Antibody replacements at an acidic surface of a CsbD family protein

The antibody Fv considered here covers a largely helical surface of a CsbD family protein, centred on an acidic stretch where a loop enters a helix and flanked by aromatic residues and lysines. Everything said about binding, structures and outcomes alike, is computed rather than measured.

Target sequence: MNWDQVKGKWKEYSGKIQSEWGDLTDDEVAEVNGDRRALEGKIQSKYGKSKEEAEREVDDFLSRH

Starting design: VH: QVQLVESGGGVVRPGRSLRLSCAASGFTFSSYNMNWVRQAPGKGLEWVAYITRKKDWDYYRDSVKGRFTISRDDSKNTLYLQMNSLRTEDTAVYYCARGAKIEGGVIVNNKIMDVWGLGTTVTVSS VL: DIVMTQSPLSLSVTPGEPASISCRSSQSLLSRNGINYLDWYLQKPGHSPQLLIYLASNRASGVPDRFSGSGSGTEYTLKISRVEAEDVGVYYCMQTLRRPRTFGQGTKLEIK

Predicted structure:
């Protein structure tokens, strides 16, 4: 899938997002609200990832769903 | 002073509707995610519903999903809970509670449910 | 859903003595940043709940220092170093990591 599909159905996909990135809280997932850069920022801060690593994780997630 | 005051509770028969209100004062209501929590007589606390500061993200415990709708009007500093198709198991004191504070897309207050209202009683009985 | 299990469900304490309440979660509440998403609330008789401890160990404003929280991962403890009469009520733990937010069953604290 692509990010536009995830963004358009963010509430629907939020459970899969939290399953993938288990340290994200419900307040954090809600605040992301389909903003890819916001999700990548949370991945960086909560998981200690570089910007490039966070981008790759989101790309990988999209390829698997 | 920071305050939340619920209203709209009452005694109704099963299948009827009620709308609860929660009036907020003393803080910037529009910066906070908000919650409804209930407590059945003699029982523990049960989270019911949540709405973000942006007003368009909401979610519910499964037992009320499709029957209850949380909403907010930031111009009136008021949180709402529309309760349709009420059941006897919905009998409880309902509390509103403020949640996380958000500034610039960042959670700046980690004190979840740091302010609670006084509660309003909903009784659903034949 | 993350299940929160408190023990004991009830305790009776002589004033001035310590008390300890346990809370166990069915999943870890610990983030990689070292934050435990576990809060404690007290509901005094006839009152709405009040926040005591947030993020496992931080006292909320106005909470006496005789209250302390500890623990990590799936096991958490609320301690009262010297119980006072005003501490009577029901104590709840709650997790804020996952939807739905869930409380423990509550622990009723009584004097004597």
């Amino acid at each position: 899938m692509n990010w536009d599909q995830v963004k358009g159905k963010w509430k629907e996909y939020s459970g899969k997002i939290q399953s993938e990135w288990g340290d994200l809280t419900d307040d954090e997932v809600a605040e992301v609200n389909g903003d890819r850069r916001a999700l990548e920022g949370k991945i960086q801060s909560k998981y200690g990832k570089s910007k490039e690593e966070a981008e790759r994780e989101v790309d990988d997630f999209l390829s698997r769903h | 002073q920071v305050q939340l005051v619920e209203s709209g509770g009452g005694v109704v028969r099963p299948g009827r509707s009620l709308r609860l209100s929660c009036a907020a004062s003393g803080f910037t209501f529009s910066s906070y995610n908000m919650n409804w929590v209930r407590q059945a007589p003699g029982k523990g606390l049960e989270w019911v519903a949540y709405i973000t500061r942006k007003k368009d993200w909401d979610y519910y415990r499964d037992s009320v999903k499709g029957r209850f709708t949380i909403s907010r009007d930031d111009s009136k500093n008021t949180l709402y809970l529309q309760m349709n198709s009420l059941r006897t198991e919905d009998t409880a004191v309902y509390y509103c509670a403020r949640g996380a504070k958000i500034e610039g897309g960042v959670i700046v207050n980690n004190k979840i449910m740091d302010v609670w209202g006084l509660g309003t009683t909903v009784t659903v009985s034949s | 859903d993350i299940v929160m299990t408190q023990s004991p469900l009830s305790l009776s304490v002589t004033p001035g003595e310590p008390a300890s309440i346990s809370c166990r979660s069915s999943q870890s509440l610990l983030s990689r940043n070292g934050i435990n998403y576990l809060d404690w609330y007290l509901q005094k008789p006839g009152h709405s709940p009040q926040l005591l401890i947030y993020l496992a160990s931080n006292r909320a404003s106005g909470v006496p220092d005789r209250f302390s929280g500890s623990g990590s991962g799936t096991e958490y403890t609320l301690k009262i170093s010297r119980v006072e009469a005003e501490d009577v009520g029901v104590y709840y733990c709650m997790q804020t990591l996952r939807r739905p937010r869930t409380f423990g069953q509550g622990t009723k604290l009584e004097i004597k």

Numbering is sequential along each chain. Binder residues are labelled VH or VL, and unlabelled residues belong to the target. Initially, VH meets Trp10, Lys11, Ser14 and the stretch from Asp26 to Glu31, while VL lies around Asp23 to Asp27 and reaches Lys46 and Tyr47. Each round modifies the best design so far and is compared with it.

Round 1. VH p.Asn110Asp, in CDR-H3, scores far above the starting design and is carried forward. The asparagine has no stable contact, whereas the aspartate rests against Thr25 and Asp26 and hydrogen-bonds to the backbone of Asp26 and Asp27. A carboxylate suits the exposed amides at the start of a helix, which may outweigh repulsion from these acidic neighbours. The pose also shifts: VH Arg53 exchanges Glu31 for Asp27, and VH Lys111 reaches the Gly22 backbone.

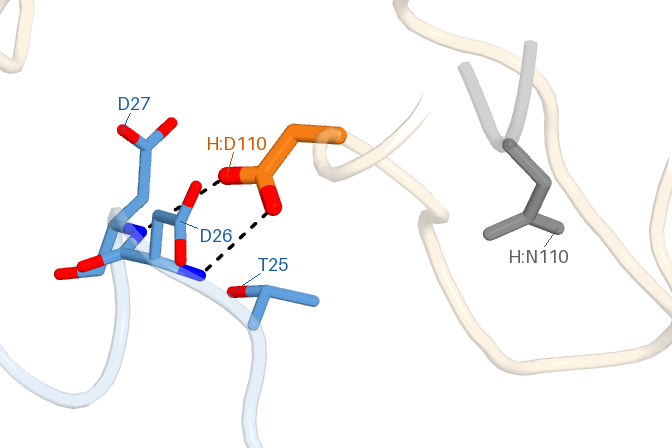
VH p.Asn110Asp, with the old binder laid onto the new pose, shows the old side chain in gray, the new in orange and target Thr25, Asp26 and Asp27 in blue. Each close-up shows one of several predicted models, with close polar atoms joined by dashes; only those that persist from model to model count as bonds in the text.

Round 2. VH p.Arg53Tyr with VH p.Lys111Thr is predicted to be severely damaging and is discarded. The original side chains supply a salt bridge from CDR-H2 to Asp27 and hydrogen bonds from CDR-H3 to the Gly22 and Leu24 backbone. The variant cannot be placed reliably, so loss of positive charge against an acidic surface is only a plausible cause.

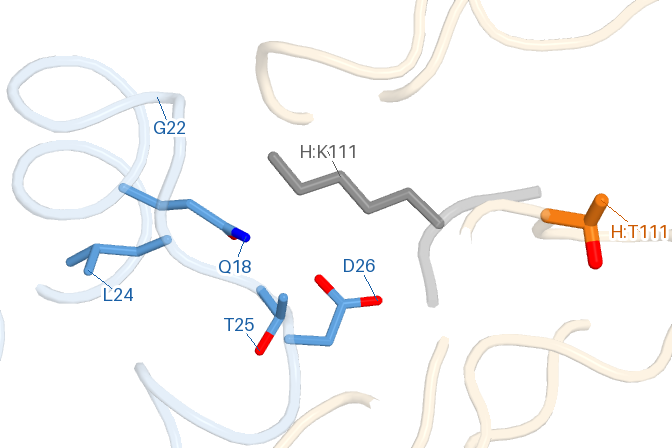
VH p.Lys111Thr is overlaid on the earlier pose near target Gly22, Leu24 and Asp26.

Round 3. VH p.Trp57Phe, in CDR-H2, leaves the score essentially unchanged and is not adopted. Both rings lie against Trp10, Lys11 and Ala30, and phenylalanine also meets Ser14. The smaller aromatic apparently covers this patch adequately.

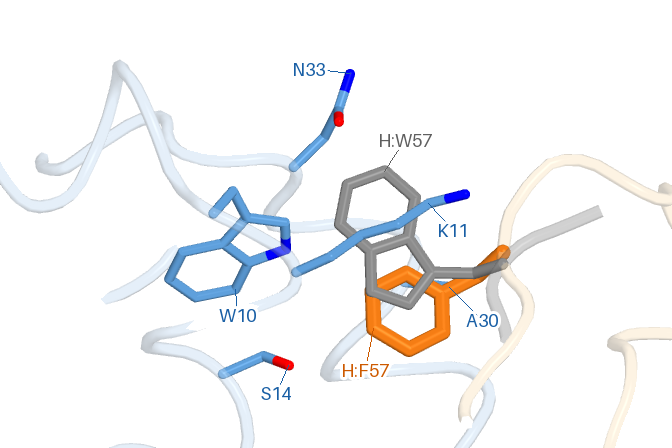
VH p.Trp57Phe is shown with target Trp10, Lys11, Ser14 and Ala30.

Round 4. For VH p.Tyr50Leu with VH p.Asp110Tyr, the predicted effect is strongly negative, and neither is kept. The pair removes a CDR-H2 ring lying against Asp26 and the carboxylate that engages the Asp26 and Asp27 backbone. Tyrosine may be too bulky for the end of the helix, but no dependable pose emerges, and the two effects cannot be separated.

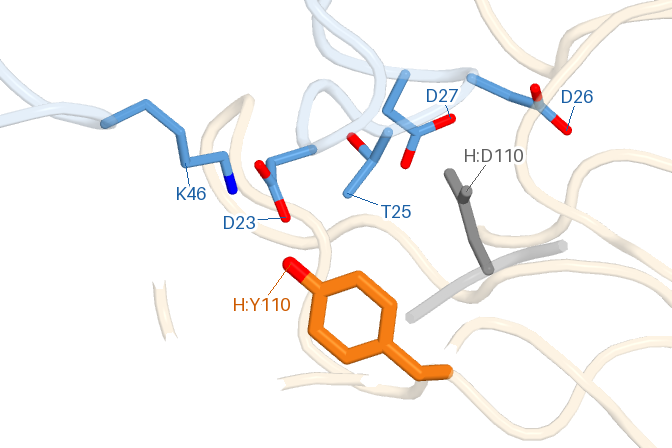
VH p.Asp110Tyr is overlaid on the earlier pose near target Thr25, Asp26 and Asp27.

Round 5. VH p.Lys111Arg with VL p.Leu97Arg is superior by the score, and both are retained. VH Arg111 preserves the hydrogen bonds to the Gly22 and Leu24 backbone and adds packing against Asp26. In CDR-L3, VL Arg97 trades the leucine's contact with Gly22 for a hydrogen bond to the Ser19 backbone, and VL Arg98 also gains a bond to Ser19. Long, positively charged donors plausibly suit this region, although either replacement could account for the gain.

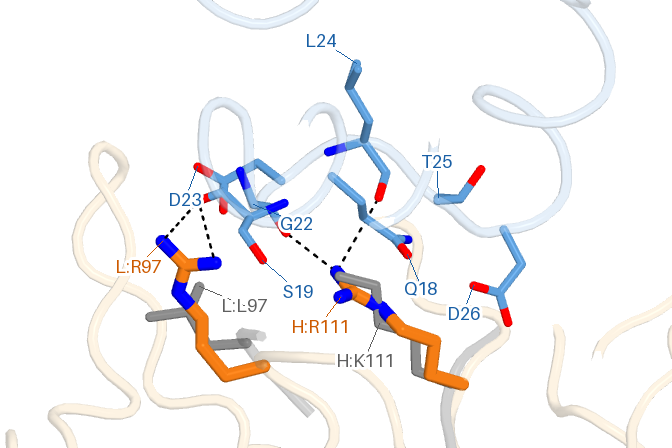
VH p.Lys111Arg and VL p.Leu97Arg appear with target Ser19, Gly22, Leu24 and Asp26.

Round 6. VH p.Lys54Arg with VH p.Trp57Phe is predicted to be advantageous and gives the new best design so far. In CDR-H2, the lysine pairs with Glu31 alone, whereas the arginine forms salt bridges with Asp27 and Glu31. VH Phe57 keeps the packing against Trp10, Lys11 and Ala30 but loses Ser14. Its neutrality in round 3 points to the broad guanidinium group as the likelier contributor, though that test uses an earlier design.

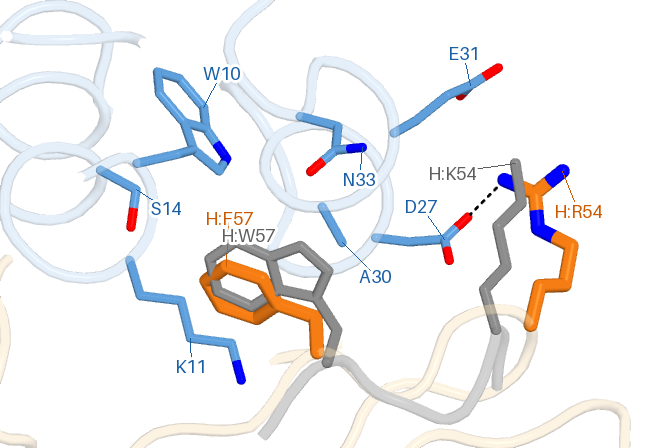
VH p.Trp57Phe and VH p.Lys54Arg appear with target Trp10, Lys11, Asp27 and Glu31.

Round 7. VL p.Ser31Lys with VL p.Asn33Val scores far below the best design so far and is rejected. In CDR-L1, the serine's hydrogen bond to Asp23 gives way to lysine packing against Gly22. The asparagine engages Asp23, Tyr47 and the Lys46 backbone, while valine finds no lasting partner. Small polar residues therefore seem to suit the surroundings of Asp23.

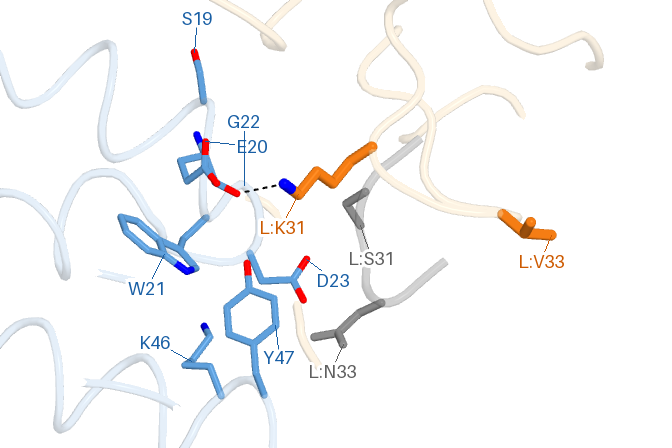
VL p.Ser31Lys and VL p.Asn33Val are shown with target Gly22, Asp23, Lys46 and Tyr47.

Round 8. VH p.Thr52Phe with VH p.Asp58Glu is predicted to be tolerated, without benefit, and is set aside. These CDR-H2 residues inherit their predecessors' roles: phenylalanine lies against Asp26 and Ala30, and glutamate pairs with Lys11. The larger side chains reach no new partner.

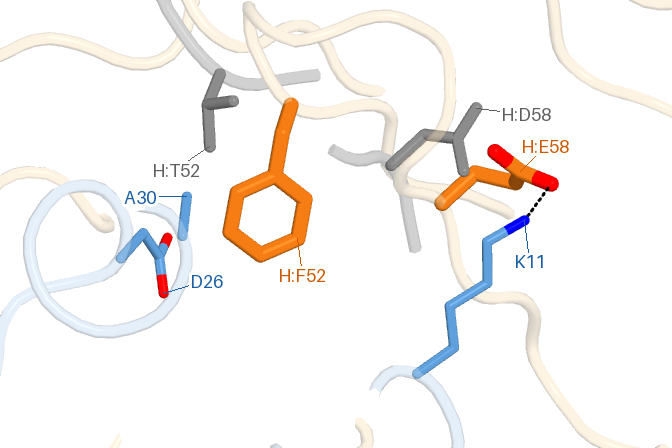
VH p.Thr52Phe and VH p.Asp58Glu appear beside target Lys11, Asp26 and Ala30.

Round 9. VL p.Tyr37Ile, in CDR-L1, scores about level and is not retained. The tyrosine hydrogen-bonds to Asp23, whereas isoleucine only grazes Gly22. That bond may be dispensable, or offset by a new backbone hydrogen bond between VL Arg32 and Asp23.

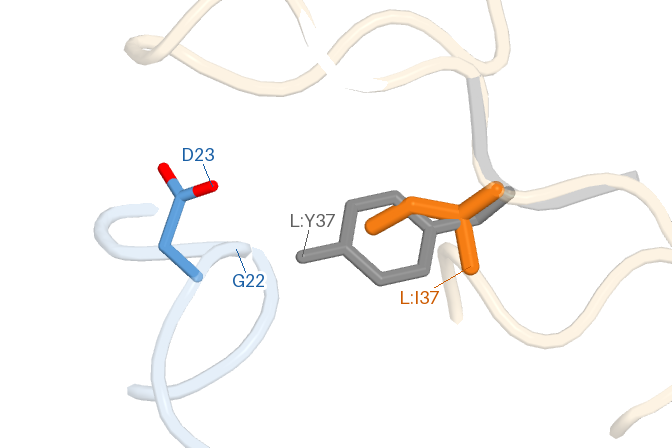
VL p.Tyr37Ile is shown beside target Gly22 and Asp23.

Round 10. VL p.Arg32Asn with VL p.Arg101Asp is far inferior by the score and is dropped. Beforehand, VL Arg32 in CDR-L1 rests on Tyr47 and pairs with Glu57, and VL Arg101 in CDR-L3 pairs with Asp26. The variant's placement is uncertain, but reversing the charge opposite Asp26 would be expected to turn attraction into repulsion.

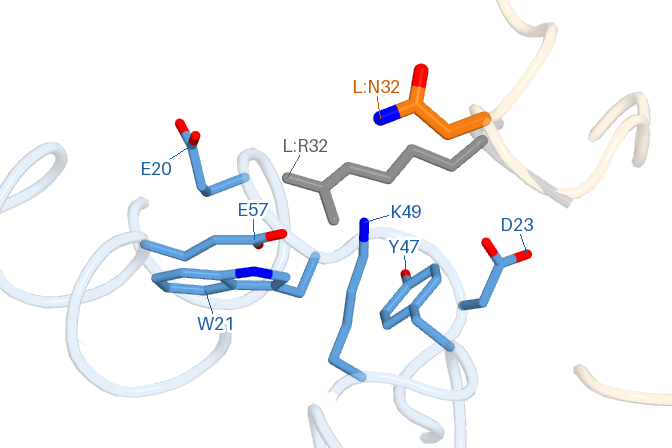
VL p.Arg32Asn is overlaid on the earlier pose near target Tyr47, Lys49 and Glu57.

Round 11. The predicted effect of VL p.Ser31Thr with VL p.Arg99Met is neutral, so the best design so far stands. Threonine preserves the hydrogen bond to Asp23 and adds packing there and at Gly22. In CDR-L3, methionine gives up the arginine's bonds to Ser14 and Gln18 and merely brushes Gly15 and Gln18. Either those bonds matter little or the added contacts compensate.

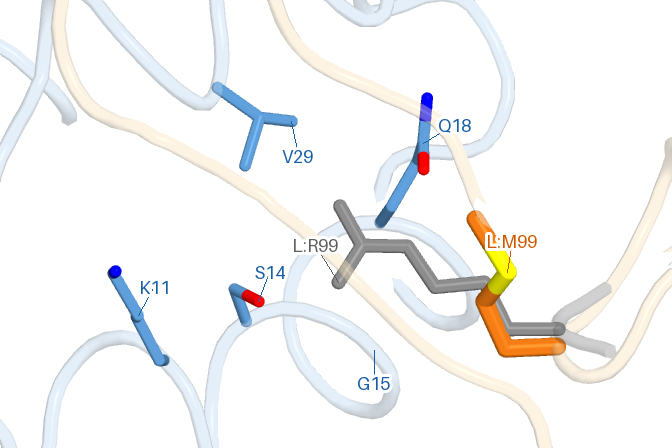
VL p.Arg99Met appears with target Ser14, Gly15 and Gln18.

Round 12. VH p.Arg54Lys with VL p.Arg32Pro is predicted to be highly damaging and is not kept. Lysine loses the arginine's salt bridges to Asp27 and Glu31, and proline stays against Tyr47 without the bridge to Glu57. Lost charge pairing is a reasonable explanation, though proline may also constrain CDR-L1 unfavourably.

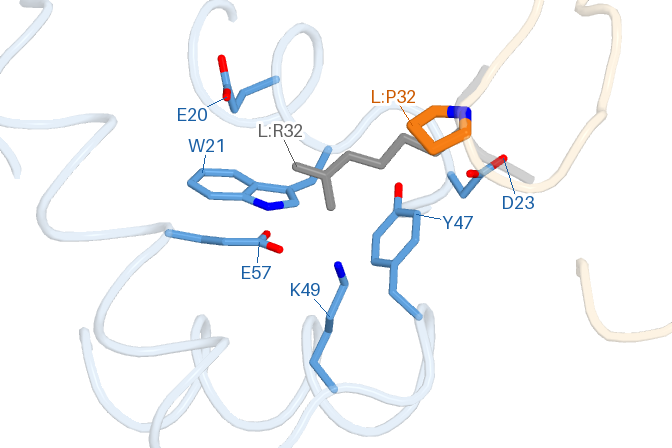
VL p.Arg32Pro is shown with target Asp23, Tyr47 and Glu57.

Round 13. VH p.Tyr50Phe with VL p.Arg32Ser makes no appreciable difference to the score, and neither is adopted. Phenylalanine lies against Asp26 as tyrosine does, and VH Tyr59 gains a hydrogen bond there. Serine loses the Glu57 bridge and makes only glancing contact with Asp23 and Tyr47. Losing that bridge is thus unlikely, by itself, to explain rounds 10 and 12.

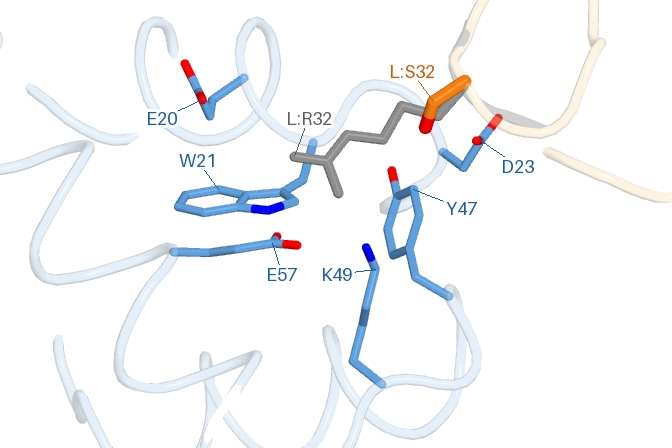
VL p.Arg32Ser is shown with target Asp23, Tyr47 and Glu57.

Round 14. VL p.Ser31Lys alone has a strongly negative predicted effect and is rejected. Lysine contacts Gly22 and bonds to its backbone in place of the serine's bond to Asp23. Meanwhile, VH Arg111 releases the Gly22 and Leu24 backbone and pairs with Asp26, suggesting that the long side chain disturbs the grip on the target loop. This replacement could suffice to explain round 7, leaving the valine's effect unknown.

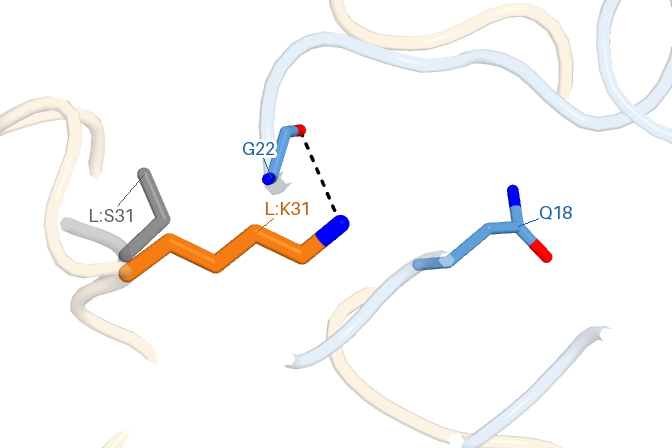
VL p.Ser31Lys appears near target Gln18 and Gly22, with the old binder laid onto the new pose.

Round 15. VH p.Arg111Gln with VL p.Arg99Gly scores far below the best design so far and is discarded. The former arginine bonds to the Gly22 and Leu24 backbone and the latter to Ser14 and Gln18, but the variant yields no trustworthy pose for comparison. Round 11 tolerates losing VL Arg99, which casts suspicion on the VH replacement, although glycine may also loosen CDR-L3.

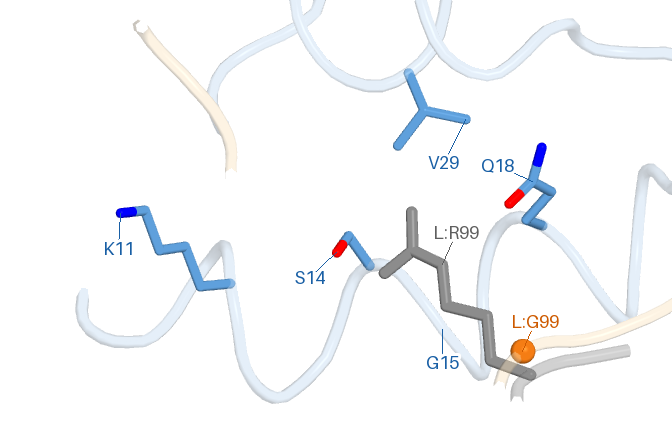
VL p.Arg99Gly is overlaid on the earlier pose near target Ser14, Gly15 and Gln18.

The best design overall comes from round 6 and carries VH p.Lys54Arg, VH p.Trp57Phe, VH p.Asn110Asp, VH p.Lys111Arg and VL p.Leu97Arg. It scores far above the start, and its interface is predicted with confidence.

Final design: VH: QVQLVESGGGVVRPGRSLRLSCAASGFTFSSYNMNWVRQAPGKGLEWVAYITRRKDFDYYRDSVKGRFTISRDDSKNTLYLQMNSLRTEDTAVYYCARGAKIEGGVIVNDRIMDVWGLGTTVTVSS VL: DIVMTQSPLSLSVTPGEPASISCRSSQSLLSRNGINYLDWYLQKPGHSPQLLIYLASNRASGVPDRFSGSGSGTEYTLKISRVEAEDVGVYYCMQTRRRPRTFGQGTKLEIK

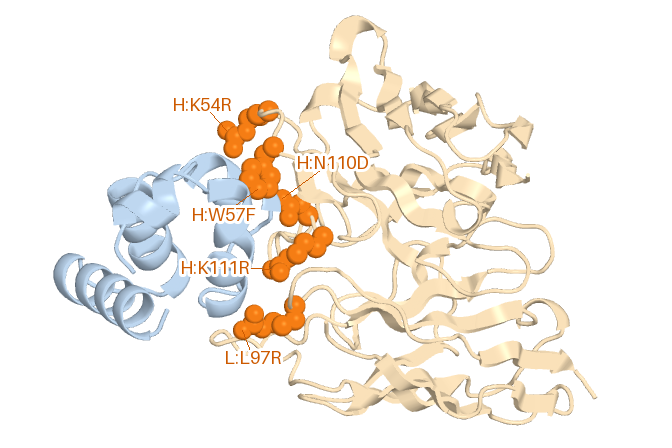
The final complex shows the target in pale blue and the binder in pale orange, with side chains that differ from the start as orange spheres.

The predictions favour a binder that grips the target backbone from Gly22 to Asp27 and meets the nearby carboxylates with arginines. Aspartate at VH 110 has the clearest individual support. Arginines at VH 53, VH 54, VH 111, VL 97 and VL 101 are supported by their contacts and by paired replacements only. A small hydroxyl side chain suits VL 31, facing Asp23, and either tested aromatic suits VH 57, beside Trp10. There appears to be some latitude at VH 50, VH 52, VH 58, VL 32, VL 37 and VL 99. The predictions argue against lysine at VL 31 and, less conclusively, against bulk at VH 110, proline at VL 32, and removing or reversing the positive charges around the acidic stretch.